Mutating an Antibody Fv Against a PaaI Family Thioesterase

The target is a PaaI family thioesterase from an unclassified Actibacterium, and the binder is an antibody Fv.

Target sequence: MTEQTLTPSTRQRIEQSFAAQGLMQSMSARLENLAPGHCSLAAPVQPAFSQQHGFAHAAATFALGDNACGYAALSLLDDQHDVLTSEMKIHLLAPAQGVELVSRGEVIRPGRRLIITRADVHARDAEGRETHVATLLGTIIPMRLK

Starting Fv: VH: DVQLQESGPSLVKPSQTLSLTCSVTGDKITYSHRSWIRKFPGNRLEYMGYVFSEDSSLYNPSLKSRISITRDTSKNQYYLDLNSVTTEDTATYYCANGGGFYWGQGTLVTVSA VL: DIVLTQSPATLSVTPGNSVSLSCRASQSIGINLHWYQQKSHESPRLLIKYANYLMSGIPSRFSGSGSGTDFTLSINSVETEDFGMYFCQQGYLSLATFGGGTKLEIK

Backbone model:
């Protein structure tokens, strides 16, 4: 049973952080969903971030997964903290072919020093059908702002 | 084969709650966030908000305090509740999936005494 | 809120001629701008995603361009079936918004 939604100030802080991130801008990524311990991002499959057969490069898939995990973790922290990734493992499950990638990140364990996260990345085709293309598991470090 | 269909009253009196249901077939509502959009007389569209999970929803600020969007994954349905309606809430109401690929056919709701 | 401003409000065109519809965003949204068509008594239909990606089943006479804040939908050689409303939409930062629409009408 969960009893909480994001406060407007927390949502705004995360949206501002996302919009200021150069990599997310370069990938034309958007913030699809944000809730306590959850973040979904989407980005178009673009030639600049594709591999030699036109599928999304594994690096682009990783970037969406890592960022979804980071913002999922940040959604549980107050305005005195930011996050950094300590480690993030990706398992590539299928070719990332489609119109866009969607990454769905969630917090598994909201520890004080270590936040364990998971993300699943899907490729969405022109009809909106999704294929699971990657799973990530990683550790996010809360960092106190000065 | 994805199909969304709105259902509910076509006439609501001022100050009452407008309640609509979106029934989804050919897709699971847990796969993406689920939206309500309305079209006013004069052809203006307004994104009302979405639900993604029991704890994740986002509403248009012009409607907050009056709007609730909820879901029932066992029925594969999601719902719109709009409280304290006025004649300015007269519109055609649509449900849609998060990517905008599928829309219901729309249901006209008139608010009048 | 990210405001989308569409112009013109109404565009009258003789079938066979070409038109362009404008959408301007109040802040940069990259290519996160999508175009919908809505004919009378129909639901909105997604035409173009990400500014210029033409959706499956949409005629090639439709095209989109732009990035950042200024976007254009073009219809080359308008056909009678193209008349109706056209809306731009964005969902860059969680909450989506629509433009005010452009009515494409015969004449």
């Amino acid at each position: 049973m969960t009893e909480q939604t994001l406060t407007p100030s927390t949502r705004q802080r995360i949206e501002q952080s996302f919009a200021a991130q150069g990599l997310m801008q370069s990938m034309s990524a958007r913030l699809e969903n944000l809730a306590p311990g959850h973040c979904s991002l989407a980005a178009p499959v673009q030639p600049a971030f594709s591999q030699q057969h036109g599928f999304a490069h594994a690096a682009a898939t990783f970037a969406l997964g890592d960022n979804a995990c980071g913002y999922a973790a940040l959604s549980l922290l107050d305005d005195q903290h930011d996050v950094l990734t300590s480690e993030m493992k990706i398992h590539l499950l299928a070719p990332a072919q489609g119109v866009e990638l969607v990454s769905r990140g969630e917090v598994i364990r909201p520890g004080r020093r270590l936040i364990i996260t998971r993300a699943d990345v899907h490729a969405r085709d022109a009809e909106g059908r999704e294929t699971h293309v990657a799973t990530l598991l990683g550790t996010i470090i809360p960092m106190r702002l000065k | 084969d994805v199909q969304l269909q709105e259902s509910g009253p076509s006439l609501v009196k001022p100050s009452q709650t407008l309640s609509l249901t979106c029934s989804v077939t050919g897709d699971k509502i847990t796969y993406s966030h689920r939206s309500w959009i309305r079209k006013f007389p004069g052809n203006r569209l307004e994104y009302m908000g979405y639900v993604f999970s029991e704890d994740s929803s986002l509403y248009n600020p012009s409607l907050k305090s009056r709007i609730s969007i909820t879901r029932d994954t066992s029925k594969n349905q999601y719902y719109l509740d709009l409280n304290s309606v006025t004649t300015e809430d007269t519109a055609t109401y649509y449900c849609a999936n998060g990517g905008g690929f599928y829309w219901g056919q729309g249901t006209l709701v008139t608010v009048s005494a | 809120d990210i405001v989308l401003t569409q112009s013109p409000a109404t565009l009258s065109v003789t079938p066979g001629n070409s038109v362009s519809l404008s959408c301007r965003a109040s802040q940069s949204i990259g290519i996160n701008l999508h175009w919908y068509q809505q004919k009378s008594h129909e639901s909105p239909r997604l035409l173009i995603k990400y500014a210029n990606y033409l959706m499956s089943g949409i005629p090639s006479r439709f095209s989109g361009s732009g990035s950042g804040t200024d976007f254009t939908l073009s219809i080359n050689s308008v056909e009678t079936e193209d008349f109706g409303m056209y809306f731009c939409q964005q969902g860059y930062l969680s909450l989506a918004t629509f433009g005010g629409g452009t009515k494409l009408e015969i004449k």

The site runs from a helix bearing E15, F18 and A19, across a strand carrying R30 to N33, to E100, R104 and a loop around E127. Binder residues always carry VH or VL, unprefixed residues are the target's, and numbering is sequential along each chain. All structures and outcomes here are computed predictions, with nothing measured. Each round mutates the parent, the best design so far.

1. Problem: VL Y92 rests against F18, A19 and R30 and shares a backbone hydrogen bond with L31. Does VL Y92M send predicted binding up, down, or leave it flat? Solution: Down, so the parent stays. Methionine keeps the backbone bond but loses the packing, and neighbouring VL L93 leaves F18. The broad ring probably covers this patch better than a slender chain can.

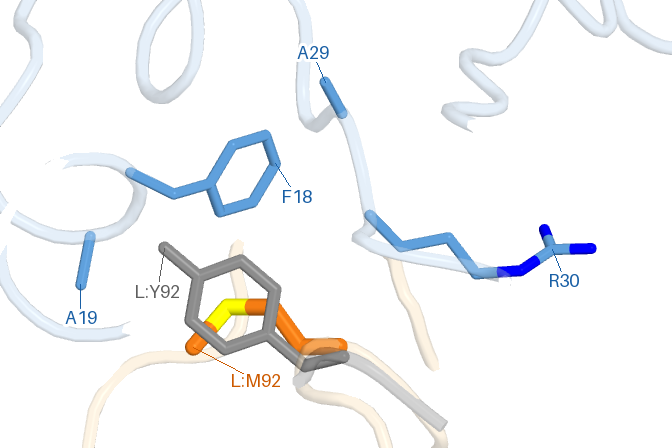
VL Y92M near F18, A19 and R30, with the old side chain gray, the new one orange and target residues blue. The close-ups each come from a single predicted structure, whose polar contacts are dashed; a bond that most other predictions lack is treated as absent in the text.

2. Problem: VL Y50 hydrogen-bonds to R30 and E100 and lies against P44 and E100. Is VL Y50L expected to let the binder engage the target more strongly? Solution: No, less strongly, and it is dropped. Leucine retains only P44, while VL N32 loses its bond to S28 and VL M55 leaves A126. A purely nonpolar side chain cannot replace the hydroxyl's hydrogen bonds, which likely explains the cost.

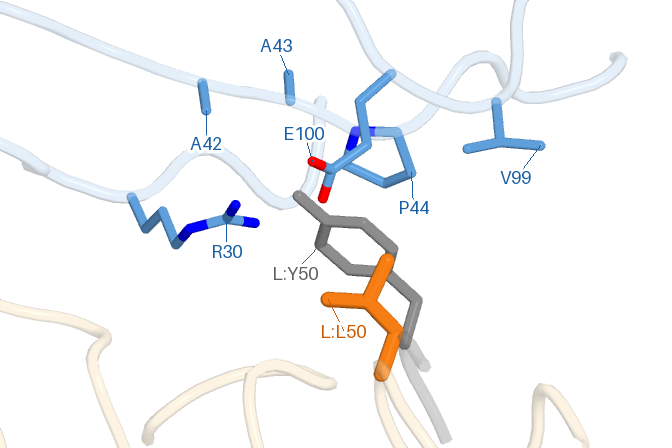
VL Y50L beside R30, P44 and E100.

3. Problem: Is modelled binding lower or higher after VL Y92Q, which replaces the ring touching F18, A19 and R30? Solution: Much lower, and the parent stands. The variant cannot be placed reliably on the target, so its contacts are unknown. A polar amide probably suits the nonpolar F18 and A19 even less than methionine does.

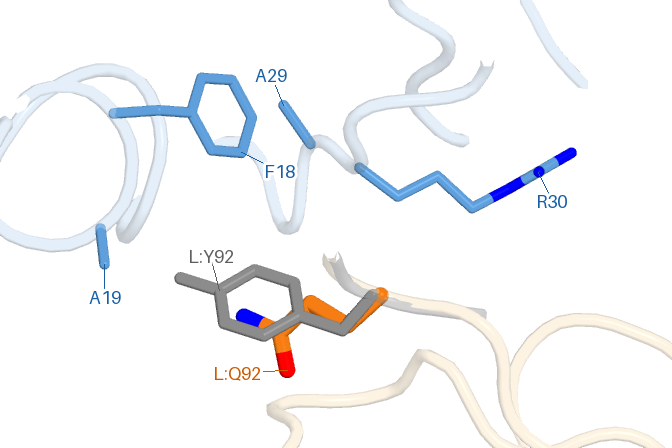
VL Y92Q with F18, A19 and R30.

4. Problem: VL S56 hydrogen-bonds to E127. Up, down, or flat: how does VL S56P affect computed binding? Solution: Flat, so serine remains. Proline gives up the hydrogen bond and leans on A126 instead. The exchange may be even, or neither contact may matter much.

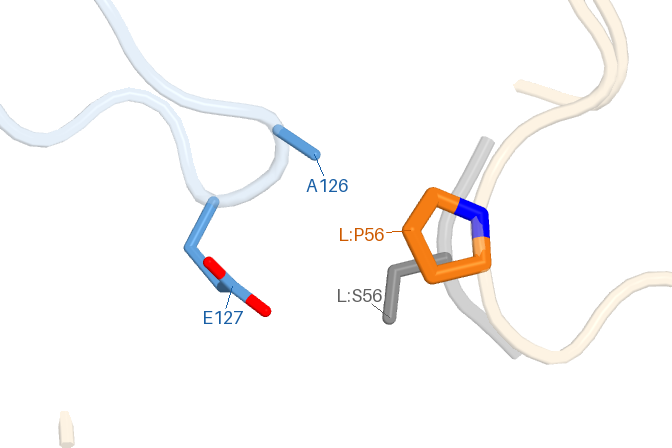
VL S56P next to A126 and E127.

5. Problem: VH S57 has no lasting contact with the target. Will VH S57I make the predicted engagement stronger? Solution: Yes, stronger, and this variant becomes the parent. VH I57 hydrogen-bonds to N33 through its backbone. Serine has the same backbone atoms, so the contact alone does not explain the gain; perhaps the branched side chain favors a loop shape that presents them to N33.

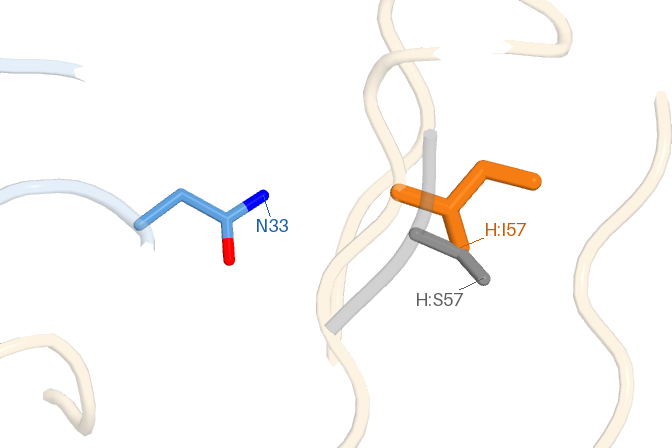
VH S57I near N33, with the old binder laid onto the new pose.

6. Problem: In this parent, VL Y50 hydrogen-bonds to R30 and E100 and touches P44. Is predicted binding lower or higher after VL Y50R? Solution: Far lower, so tyrosine stays. No trustworthy arrangement of the complex emerges. Arginine could in principle pair with E100, but it would also bring positive charge close to R30 and remove the ring from P44.

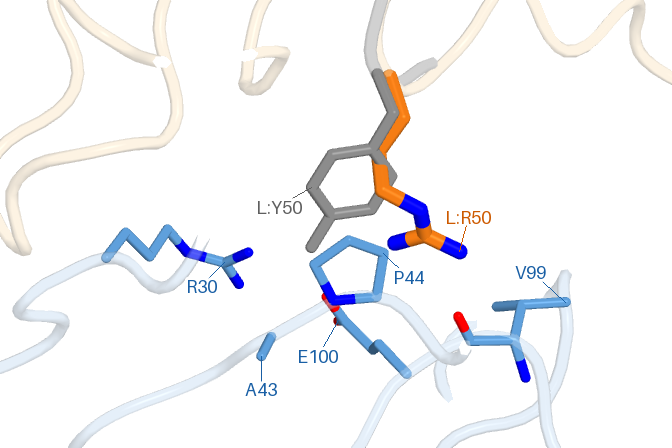
VL Y50R laid onto the parent's pose, near R30, P44 and E100.

7. Problem: VH G98, in CDR-H3, makes no steady contact. Does VH G98W move modelled binding up, down, or not at all? Solution: Sharply down, and it is discarded. Tryptophan reaches E100, R124 and G128, but VH H33 loses E32 and R124, and VH Y31 loses its backbone bond with E130. The added bulk seems to displace interactions worth more than those it creates.

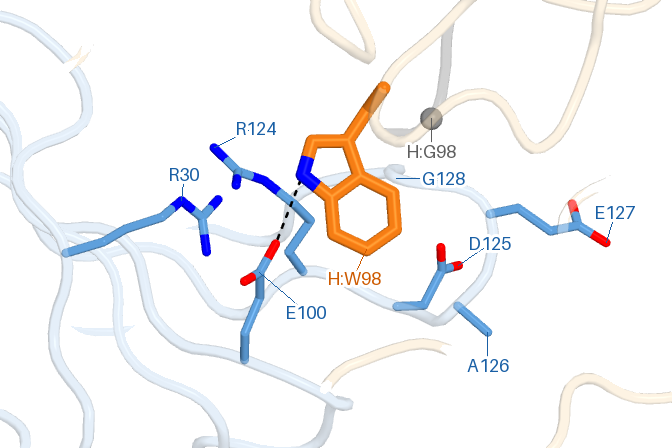
VH G98W among E100, R124 and G128.

8. Problem: VL G30 also lacks a steady partner. Is the binder expected to hold the target more strongly with VL G30S? Solution: No, about as strongly, so the parent is unchanged. Serine touches S28 and hydrogen-bonds to it. Such a bond may do little more than replace one with water.

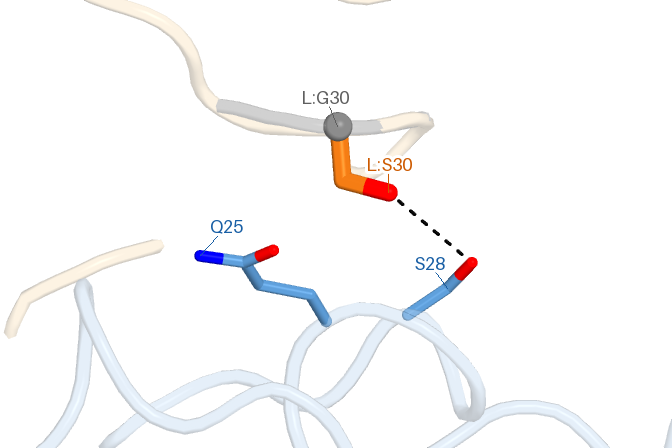
VL G30S alongside Q25 and S28.

9. Problem: VH F101 sits against E127. Is computed binding lower or higher after VH F101I? Solution: Neither; it is essentially the same, and phenylalanine is retained. Isoleucine still meets E127, suggesting that this contact needs no ring. VL I31 gains a backbone bond to S28, while VH Y31 loses its bond to E130 and VH H33 loses E32 and R124. Those losses also occur in round 7, so they probably cannot explain that large drop alone.

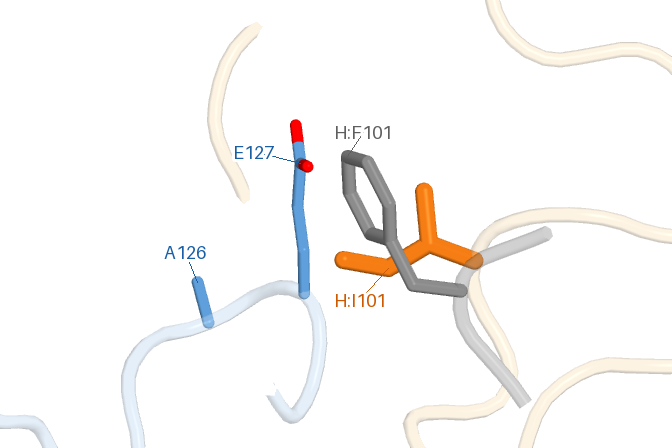
VH F101I beside A126 and E127.

10. Problem: VH G98K puts a long, positive side chain where glycine has no regular contact. Is predicted binding up, down, or flat? Solution: Far down, so glycine stays. Lysine bonds to the backbone of E32, VH S56 gains a bond to N33, and VL N32 meets R30. However, VH Y31 and VH F52 lose contacts with E130, and VH H33 loses its bond to R124. With tryptophan also costly, the position likely needs glycine's small size or backbone freedom.

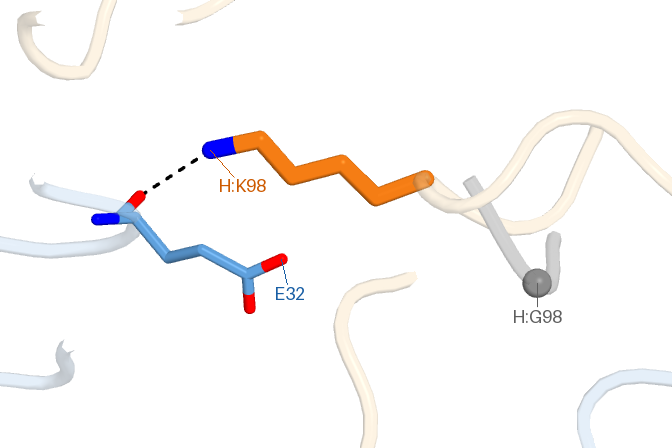
VH G98K near E32, with the old binder laid onto the new pose.

11. Problem: VH S56 only grazes N33 and R104. Will VH S56D let the modelled binder engage more strongly? Solution: Yes, more strongly, and it joins VH S57I in the parent. Aspartate hydrogen-bonds to N33 and settles against R104 in a salt bridge, while VL N32 gains contact with R30. Pairing the carboxylate with arginine apparently outweighs repulsion from nearby E32.

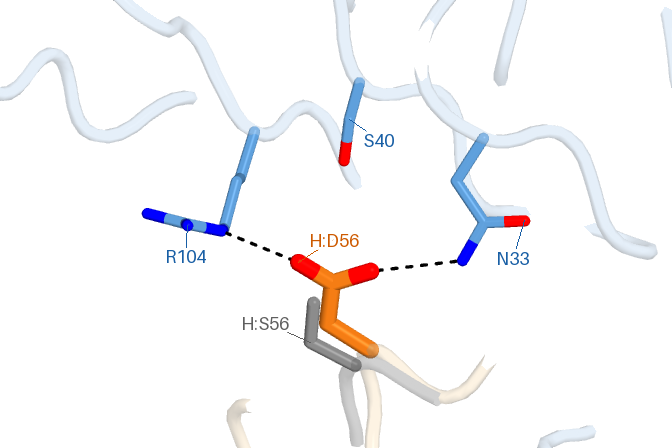
VH S56D with N33, S40 and R104.

12. Problem: VL Y53 lies against V99. Is expected binding lower or higher after VL Y53F? Solution: Neither; it is about level, and the parent is kept. Phenylalanine has no persistent contact, and VL N32 slips away from R30. The hydroxyl and the contact with V99 therefore seem to contribute little.

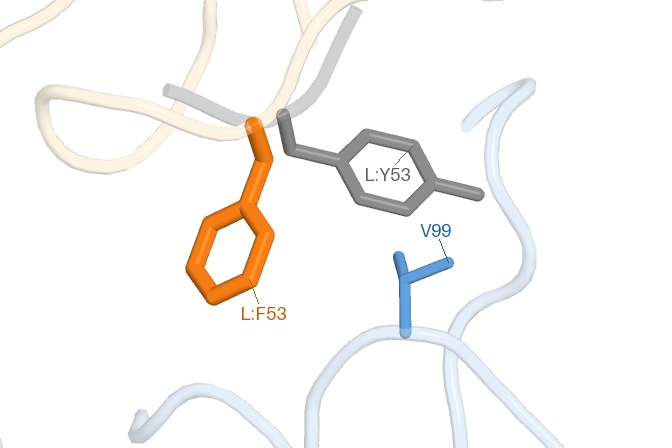
VL Y53F next to V99.

13. Problem: VL Y50 still bonds to R30 and E100 while resting on P44 and E100. Up, down, or flat: what does VL Y50E do to predicted binding? Solution: Steeply down, and it is set aside. The complex is too uncertain to assign contacts. Glutamate might attract R30 but would face E100, mirroring arginine's difficulty. Neutral tyrosine can bond to either charge, and leucine repels neither, which may explain its smaller penalty.

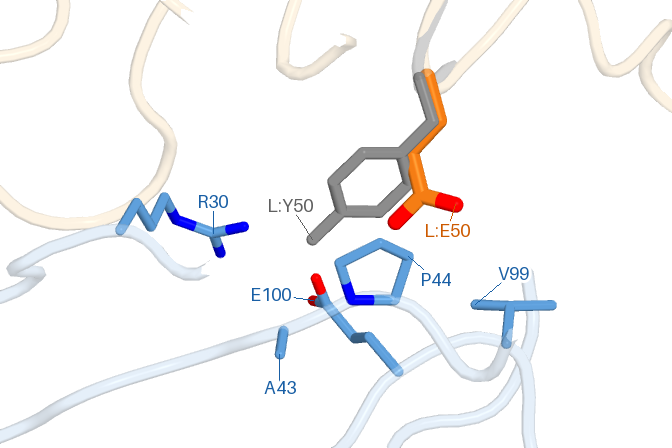
VL Y50E laid onto the parent's pose, beside R30, P44 and E100.

14. Problem: VL Y92 now touches F18 and R30 and keeps its backbone bond with L31. Is VL Y92D predicted to engage the target more strongly? Solution: No, far less strongly, so tyrosine remains. There is no dependable pose to inspect. Any attraction to R30 seems unable to repay losing the ring and putting a charge beside F18, in keeping with glutamine faring worse than methionine.

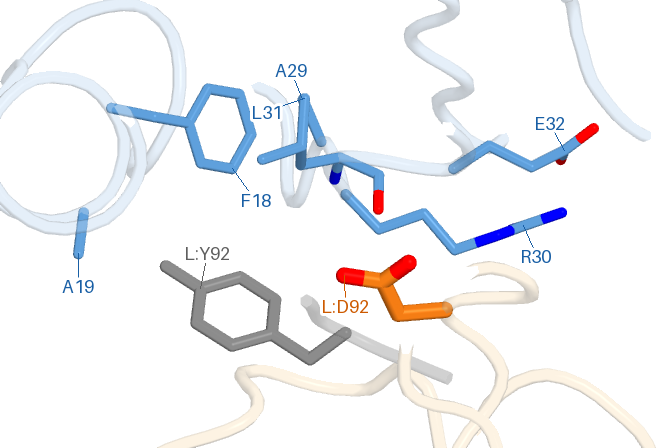
VL Y92D laid onto the parent's pose, near F18, R30 and L31.

15. Problem: Is modelled binding lower or higher after VH F101H changes the ring that touches E127? Solution: Neither; it is much the same, and the parent stays. Histidine keeps that contact, although VH H33 loses its bond to E32, VL N32 leaves R30, and VL Y50 no longer presses on E100. As with isoleucine, the exact chemistry here appears unimportant.

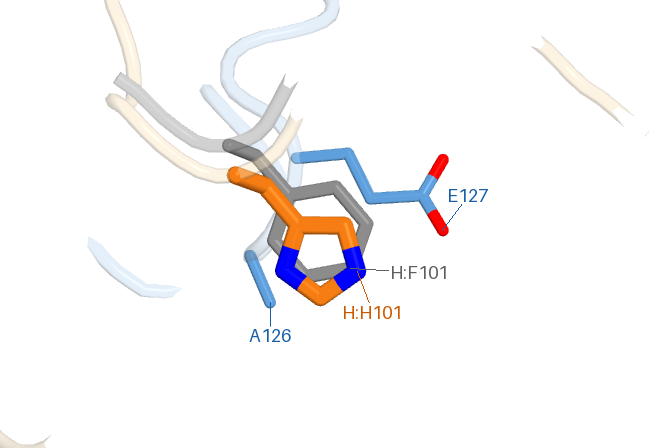
VH F101H with A126 and E127.

The best design carries VH S56D/S57I and is predicted to bind far better than the starting Fv.

Final Fv: VH: DVQLQESGPSLVKPSQTLSLTCSVTGDKITYSHRSWIRKFPGNRLEYMGYVFSEDDILYNPSLKSRISITRDTSKNQYYLDLNSVTTEDTATYYCANGGGFYWGQGTLVTVSA VL: DIVLTQSPATLSVTPGNSVSLSCRASQSIGINLHWYQQKSHESPRLLIKYANYLMSGIPSRFSGSGSGTDFTLSINSVETEDFGMYFCQQGYLSLATFGGGTKLEIK

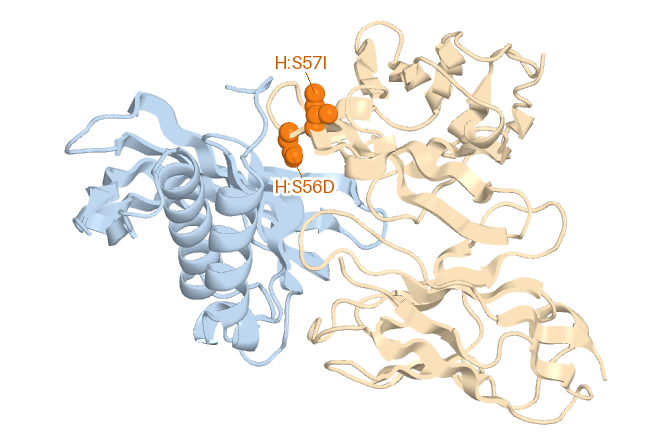
The whole final complex, with the target pale blue, the binder pale orange and the VH S56D/S57I side chains as orange spheres.

What does this target want? The predictions favor tyrosine at two light-chain anchors. VL Y50 offers a neutral hydrogen-bonding group to oppositely charged R30 and E100, with a ring against P44, and VL Y92 covers F18 and R30. At both, the nonaromatic hydrophobic replacement weakens predicted binding, and the polar or charged ones weaken it much more.

In CDR-H2, the predictions favor an acidic side chain at VH 56, facing R104 and N33, and isoleucine at VH 57, whose backbone meets N33. They are indifferent to the substitutions tried at VL 30, VL 53, VL 56 and VH 101, so an added contact is no guarantee of a gain. They argue for keeping VH G98, and for avoiding large side chains there and charges in place of either anchoring tyrosine.